# Mutations in a minibinder against a Nudix hydrolase domain-containing protein

The target was a Nudix hydrolase domain-containing protein from the Rhizobium/Agrobacterium group.

Target sequence: MPKKKNKTYLGQLAEAADKLFHGQAVDQYAAICYRRRPDSQAIEVLLITSRETGRWVIPKGWAMDKRLPHQVAEREAWEEAGVKGKAKKKPFGYYTYLKTLDTGGKVPSIVQVHLVEVVALQTEFKEKGQRSIAWFPPHEAATHVREPELKGLLGKVESLLGRQATGGTVDRKAS

Starting minibinder sequence: SKEIKKQLKELDELIDNMEKQFNEVMPNPSKETEDEFDEAHEKAKSQMRKYIKKGNEDKTIDVFQSFMTDIYFLMQ

Co-folded model of the target and the binder:
Amino acid sequence: MPKKKNKTYLGQLAEAADKLFHGQAVDQYAAICYRRRPDSQAIEVLLITSRETGRWVIPKGWAMDKRLPHQVAEREAWEEAGVKGKAKKKPFGYYTYLKTLDTGGKVPSIVQVHLVEVVALQTEFKEKGQRSIAWFPPHEAATHVREPELKGLLGKVESLLGRQATGGTVDRKAS
Amino acid sequence: SKEIKKQLKELDELIDNMEKQFNEVMPNPSKETEDEFDEAHEKAKSQMRKYIKKGNEDKTIDVFQSFMTDIYFLMQ
Repeated sequence: MPKKKNKTYLGQLAEAADKLFHGQAVDQYAAICYRRRPDSQAIEVLLITSRETGRWVIPKGWAMDKRLPHQVAEREAWEEAGVKGKAKKKPFGYYTYLKTLDTGGKVPSIVQVHLVEVVALQTEFKEKGQRSIAWFPPHEAATHVREPELKGLLGKVESLLGRQATGGTVDRKAS
Repeated sequence: SKEIKKQLKELDELIDNMEKQFNEVMPNPSKETEDEFDEAHEKAKSQMRKYIKKGNEDKTIDVFQSFMTDIYFLMQ
């Protein structure tokens, strides 16, 4: 009911900055789930919709006791998207977003991203039916997500997995 | 507009305070760290001012998120 207690959005950014500098950012772990199409060898990555905003994101979740970061990424990929896969232990990269708390305040979340090679897609999983799930070429996936660093991570996937194309067509499209 | 001027003032306070906070957390940074912070700080300030003037809250927040990533790793 009371809407008039909300700070301006810039005030919320200031609050998030204070938390960052006081070591109060939260950690999350995420999966870029990838597969190769058998016919074309094209790389696809998985996006899901956030239940809170409806925006395209990658599977992610909180740190867990007794689980390494890549194991968290694997679990979240299964729970949220039905992906059974093998995560690389070494982090692929990081991005930050502002997570809205139940109180309406903002906290920075530092998201550690792991590549997850898809082994199988499960028909039964914890969050089945709760999110839209779709596969995209990495460059197209980058256009759907909002976070600048996540766009960059998605853009790197094809060159790291498939090696750079030696033909000129890719260069002719790039600025 | 009057609302944009208010937001630009809020931005200046936010950005100036973040520099103070960085200096408190990192009182003796290497030259490289100091230069990287200064570059990221000026870039964020410039870009956030641009999007505030355009009334683009979403892009303003996107720039801020990128700046937070920069700061997080500079503090490591």

All structures and effects on binding were computed from predictions of the complex, and none was measured.

Trial 1. E57->R + Q65->E changed binder helix 3, where E57 lay against target Y9, and Q65 touched target Y97 and hydrogen-bonded to the L98 backbone. The pair was predicted to be neutral, and the starting design remained the baseline. Both new residues kept these contacts, and E65 added packing against target L98. Neither site appeared sensitive to charge, although opposing effects could have cancelled.

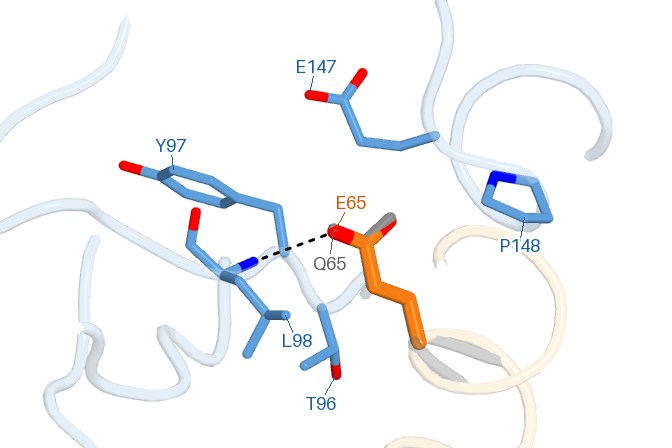
Binder Q65->E near target T96, Y97 and L98, with the old side chain gray, the new one orange and target residues blue. Here and below, any dashes link polar atoms that lie close in one sampled model; the text goes by what most predictions agree on, which may be fewer bonds.

Trial 2. L14->A + F64->M altered binder helices 1 and 3, where L14 touched target L13 and A14, and F64 touched target L13 and A17. Predicted affinity was lower, and the baseline stood. The new alanine only grazed target A14, while M64 retained just target L13. Reduced hydrophobic coverage of this target helix was a plausible cause.

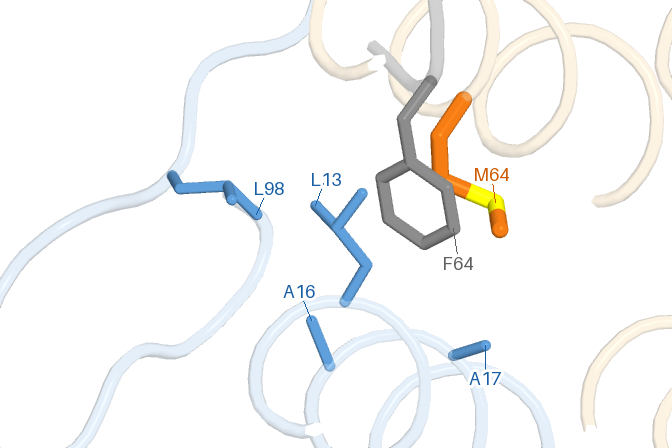
Binder F64->M beside target L13, A16 and A17.

Trial 3. In Q7->K + Q21->N + T60->F, the original binder residues contacted target L10, target D18 and F21, and target Y9, respectively. The variant ranked lower and was dropped. N21 preserved the contacts of Q21, including a hydrogen bond to target D18, while F60 moved onto target L10 and L13. Binder K7 scarcely reached L10 and binder I52 lost it, suggesting that disturbed packing around this target leucine was costly.

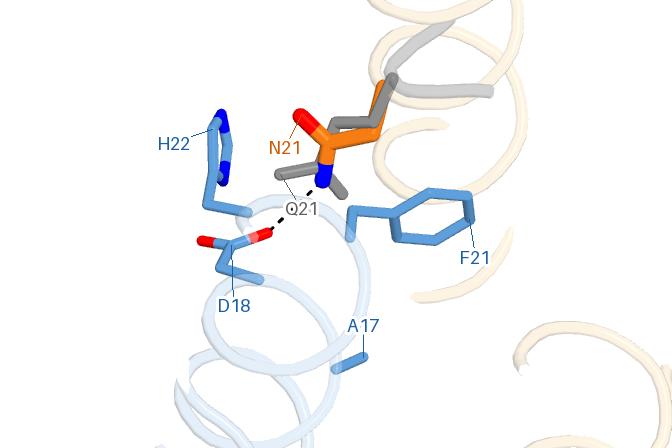
Binder Q21->N beside target D18 and F21.

Trial 4. E57->Y + Y72->I replaced one binder residue resting on target Y9 and another on target L20 and I110. By the model, this design was less likely to bind than the baseline. Those contacts persisted and I72 added target T96, but binder D62 lost target P148 and binder F64 lost target A17. The contacts did not clearly explain the decline.

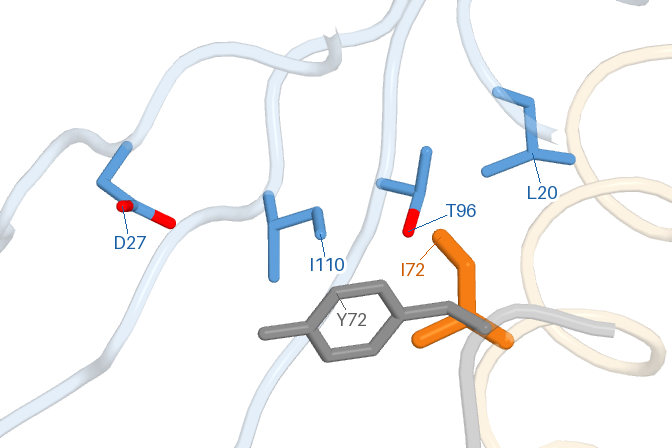
Binder Y72->I among target L20, D27, T96 and I110.

Trial 5. L14->V + I61->E changed two binder residues that shared target L13, with L14 also touching target A14 and I61 touching target Y9. Predicted affinity was about the same, and neither mutation was kept. V14 held only target A14, whereas E61 touched target L13 and L98 and formed a salt bridge with target R146. The new charge pair may have offset the packing lost with the shorter valine.

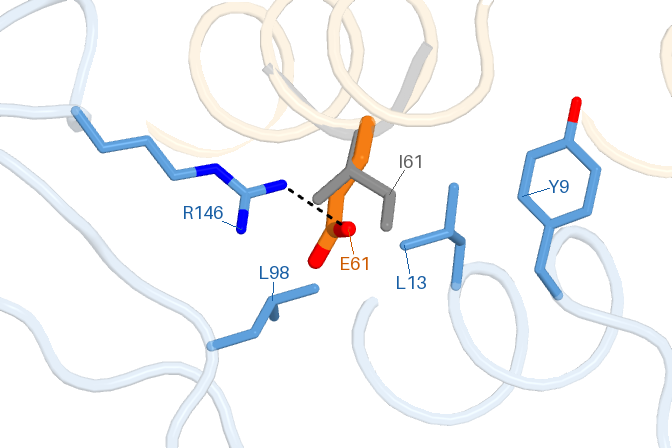
Binder I61->E among target Y9, L13, L98 and R146.

Trial 6. Q21->L + F73->Y affected binder Q21, which hydrogen-bonded to target D18 and touched target F21, and binder F73, which lay against target Y94. The pair was predicted to be beneficial and entered the baseline. L21 traded the hydrogen bond for packing across target A17, D18 and F21. Y73 kept its contact with target Y94 and added a hydrogen bond to that residue's backbone. Either the extra packing or the tyrosine hydroxyl could have been responsible.

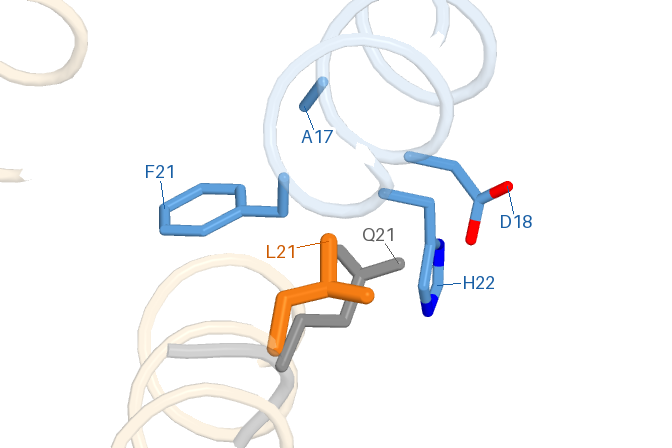
Binder Q21->L beside target A17, D18 and F21.

Trial 7. Q7->N + L14->I + I52->A changed binder Q7 and the helix 2 residue I52, both against target L10, along with binder L14 on target L13 and A14. The variant was expected to be a much weaker binder and was discarded. N7 still met target L10, and I14 exchanged target L13 for L10, but A52 merely brushed target Y9. Truncating I52 may have loosened the packing around target L10, although its effect was not isolated.

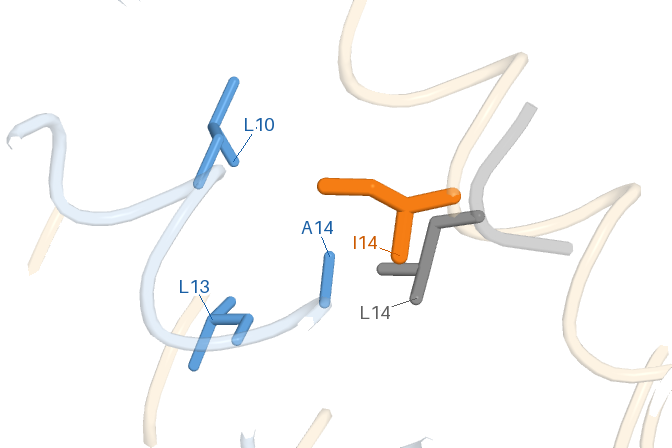
Binder L14->I beside target L10, L13 and A14.

Trial 8. Q65->N + S66->P + M68->L lay in binder helix 3. Q65 had contacted the target strand from T96 to L98, S66 had touched target P148 and hydrogen-bonded to E149, and M68 had touched target L20, T96, L98 and P108. The variant ranked higher and became the baseline. N65 rested on target T96, P66 on target E149, and L68 on target A17, L20, T96 and P108, while binder M18 regained target A17 and F21. Since hydrogen bonds were lost, a better nonpolar fit seemed the likelier explanation, though no single mutation could be credited.

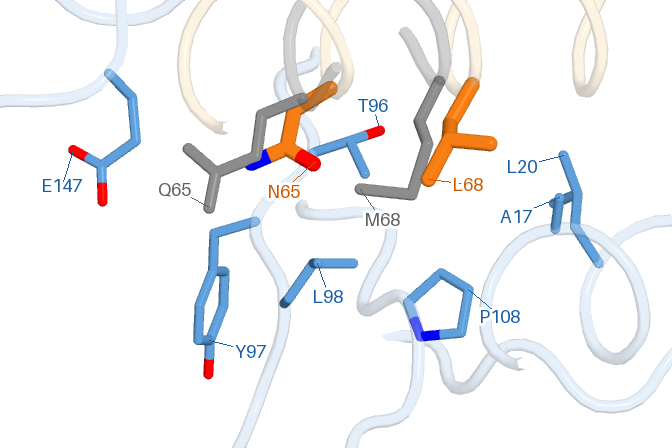
Binder M68->L + Q65->N near target A17, L20, T96 and P108.

Trial 9. In L21->F + D58->N + M75->L, binder L21 had touched target F21, D58 had formed a salt bridge and a backbone hydrogen bond with target R146, and M75 had touched target L20 and F21. Predicted affinity was far lower, leaving the baseline unchanged. The new phenylalanine and leucine each touched only target F21, and uncharged N58 made a backbone hydrogen bond with target Y9 instead of R146. Binder Q7 and I52 both lost target L10, so the damage may have extended beyond the mutated sites.

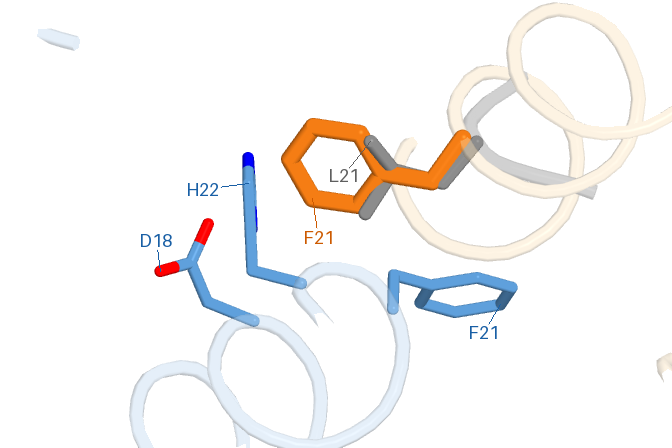
Binder L21->F beside target D18, F21 and H22.

Trial 10. L11->T + L14->F + I61->K changed binder residues that had, respectively, grazed target L10, touched target L13 and A14, and touched target Y9 and L13. The design was much less likely to bind, by the model, and was set aside. It could not be placed reliably on the target, so no new contacts could be assigned. Crowding by F14, or repulsion between K61 and target R146, were possible causes.

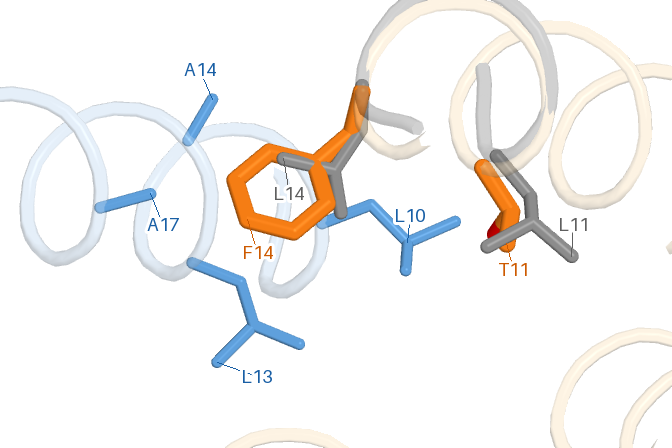
Binder L14->F + L11->T, overlaid on the baseline pose, near target L10, L13 and A14.

Trial 11. P66->N + L68->I replaced the binder proline on target E149 and the leucine on target A17, L20, T96 and P108. The pair was predicted to be strongly deleterious and was not retained. The binder shifted, N66 found no stable partner, and I68 touched target L20 and F21. Binder D58 and D62 lost their salt bridges to target R146. Losing the rigid proline, introducing a beta-branched isoleucine, or both may have changed how helix 3 sat.

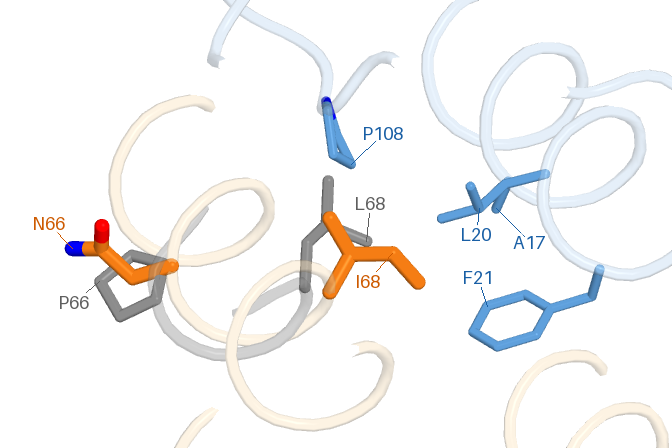
Binder L68->I + P66->N near target A17, L20, F21 and P108, with the old binder overlaid on the new pose.

Trial 12. L21->F + N65->D altered binder contacts with target F21 and T96, respectively. The variant ranked far lower, and the baseline held. In a shifted pose, the new phenylalanine still met target F21, but D65 left target T96 and only skimmed K106. Binder helix 1 lost contacts with target L10, L13 and A17. As in trial 9, a bulky ring at position 21 may have fitted poorly, although the added negative charge could also have contributed.

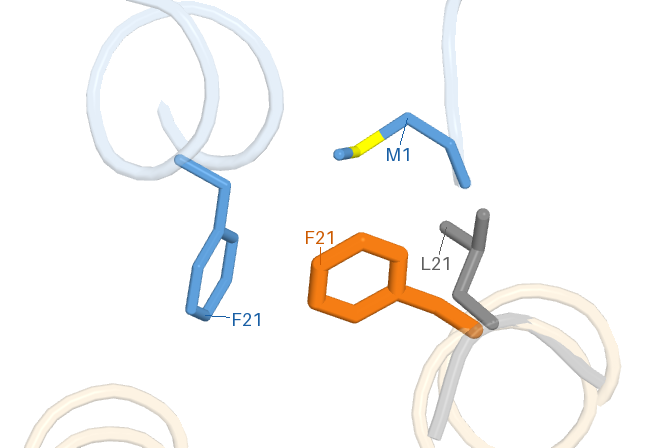
Binder L21->F near target M1 and F21, with the old binder overlaid on the new pose.

Trial 13. L14->E + I52->L changed the binder leucine on target L13 and A14 and the isoleucine on target L10. The result was expected to be a far weaker binder and was dropped. No dependable arrangement of the complex emerged. Burying a carboxylate against nonpolar side chains was a likely penalty, though it could not be separated from the change at position 52.

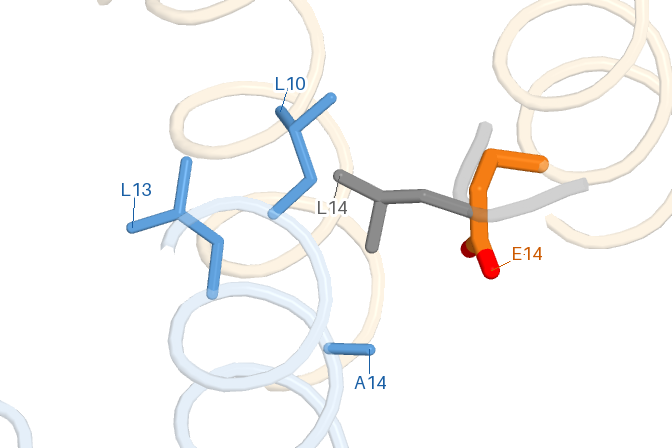
Binder L14->E, overlaid on the baseline pose, beside target L10, L13 and A14.

Trial 14. L21->Q + Y73->L replaced binder residues that by then touched only target F21 and Y94, respectively. Predicted affinity was higher, and both mutations joined the baseline. Q21 restored the hydrogen bond to target D18 while still touching target F21, and L73 stayed against target Y94. The recovered bond may have helped, since binder L21 had lost its extra packing in trial 8. However, both this exchange and its reverse in trial 6 came with a change at position 73, so neither residue was shown to be superior alone.

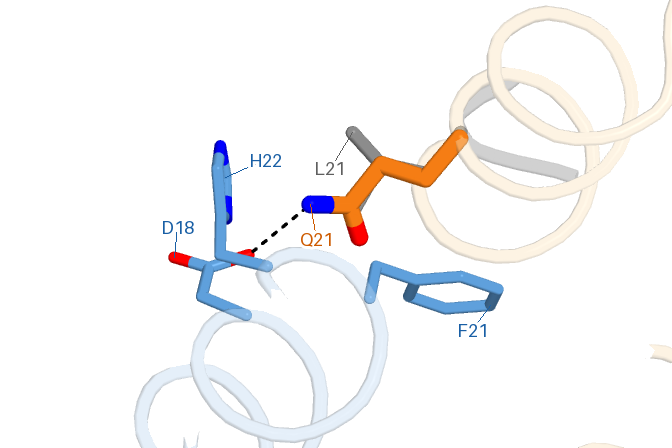
Binder L21->Q beside target D18, F21 and H22.

Trial 15. In M18->Q + Q21->M + D62->F, the original binder residues contacted target A17 and F21, target D18 and F21, and target P148, respectively. The combination was predicted to be strongly deleterious and was rejected. The binder's position was too uncertain for contacts to explain the result. Possible costs included a polar amide on a hydrophobic patch and loss of the hydrogen bond to target D18.

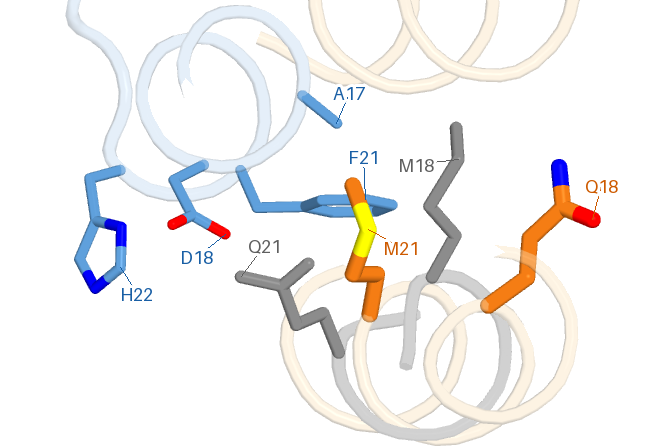
Binder Q21->M + M18->Q, overlaid on the baseline pose, near target A17, D18 and F21.

Trial 16. L11->M + F22->M + L68->I changed binder L11, which grazed target L10, binder F22 on target F21, and binder L68 on target A17, L20, T96 and P108. The variant ranked about level with the baseline, which was kept. Both methionines preserved the earlier contacts, and I68 retained target L20 and T96. Tolerance of isoleucine here suggested that P66->N mattered more in trial 11, although the backgrounds differed.

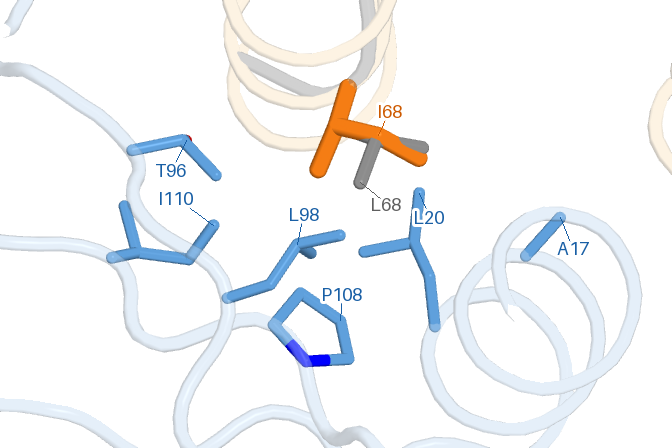
Binder L68->I among target A17, L20, T96 and P108.

The best design came from trial 14 and carried Q65->N + S66->P + M68->L + F73->L relative to the start. It ranked far higher than the starting design, and its interface was confidently predicted.

Final sequence: SKEIKKQLKELDELIDNMEKQFNEVMPNPSKETEDEFDEAHEKAKSQMRKYIKKGNEDKTIDVFNPFLTDIYLLMQ

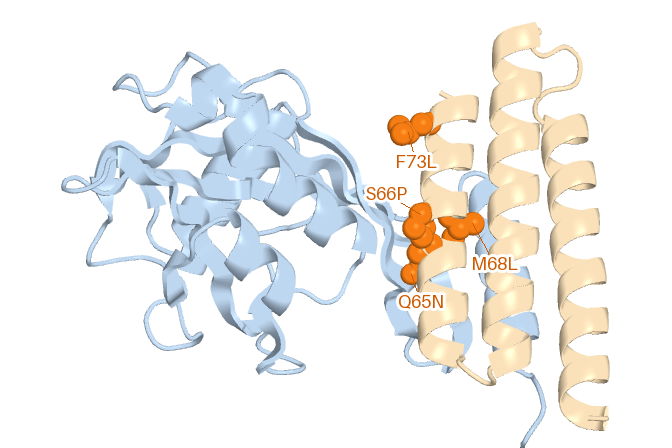
The final complex, with the target pale blue, the binder pale orange and side chains that differ from the start as orange spheres.

The predictions favored hydrophobic coverage of target Y9, L10, L13, A14, A17, L20 and F21. The binder supplied it through aliphatic L14, M18, I52, I61, I71 and M75, with aromatic F22 and F64. At binder position 21, the predictions accepted leucine or a glutamine that hydrogen-bonded to target D18. In helix 3 they favored N65, P66 and L68 together: a short neutral amide on target T96, proline against target E149, and a branched nonpolar residue spanning target L20 and T96. Leucine sufficed at position 73 against target Y94, while hydroxyl-bearing binder T69 and Y72 hydrogen-bonded to target T96 and E149, and to target D27, respectively.

The predictions disfavored designs with alanine, isoleucine, phenylalanine or glutamate at binder position 14, phenylalanine at 21, asparagine at 66, or a replacement for I52. Designs carrying Q18, K61 or D65 also ranked far lower. Because every trial combined mutations, these preferences for individual positions remained inferences.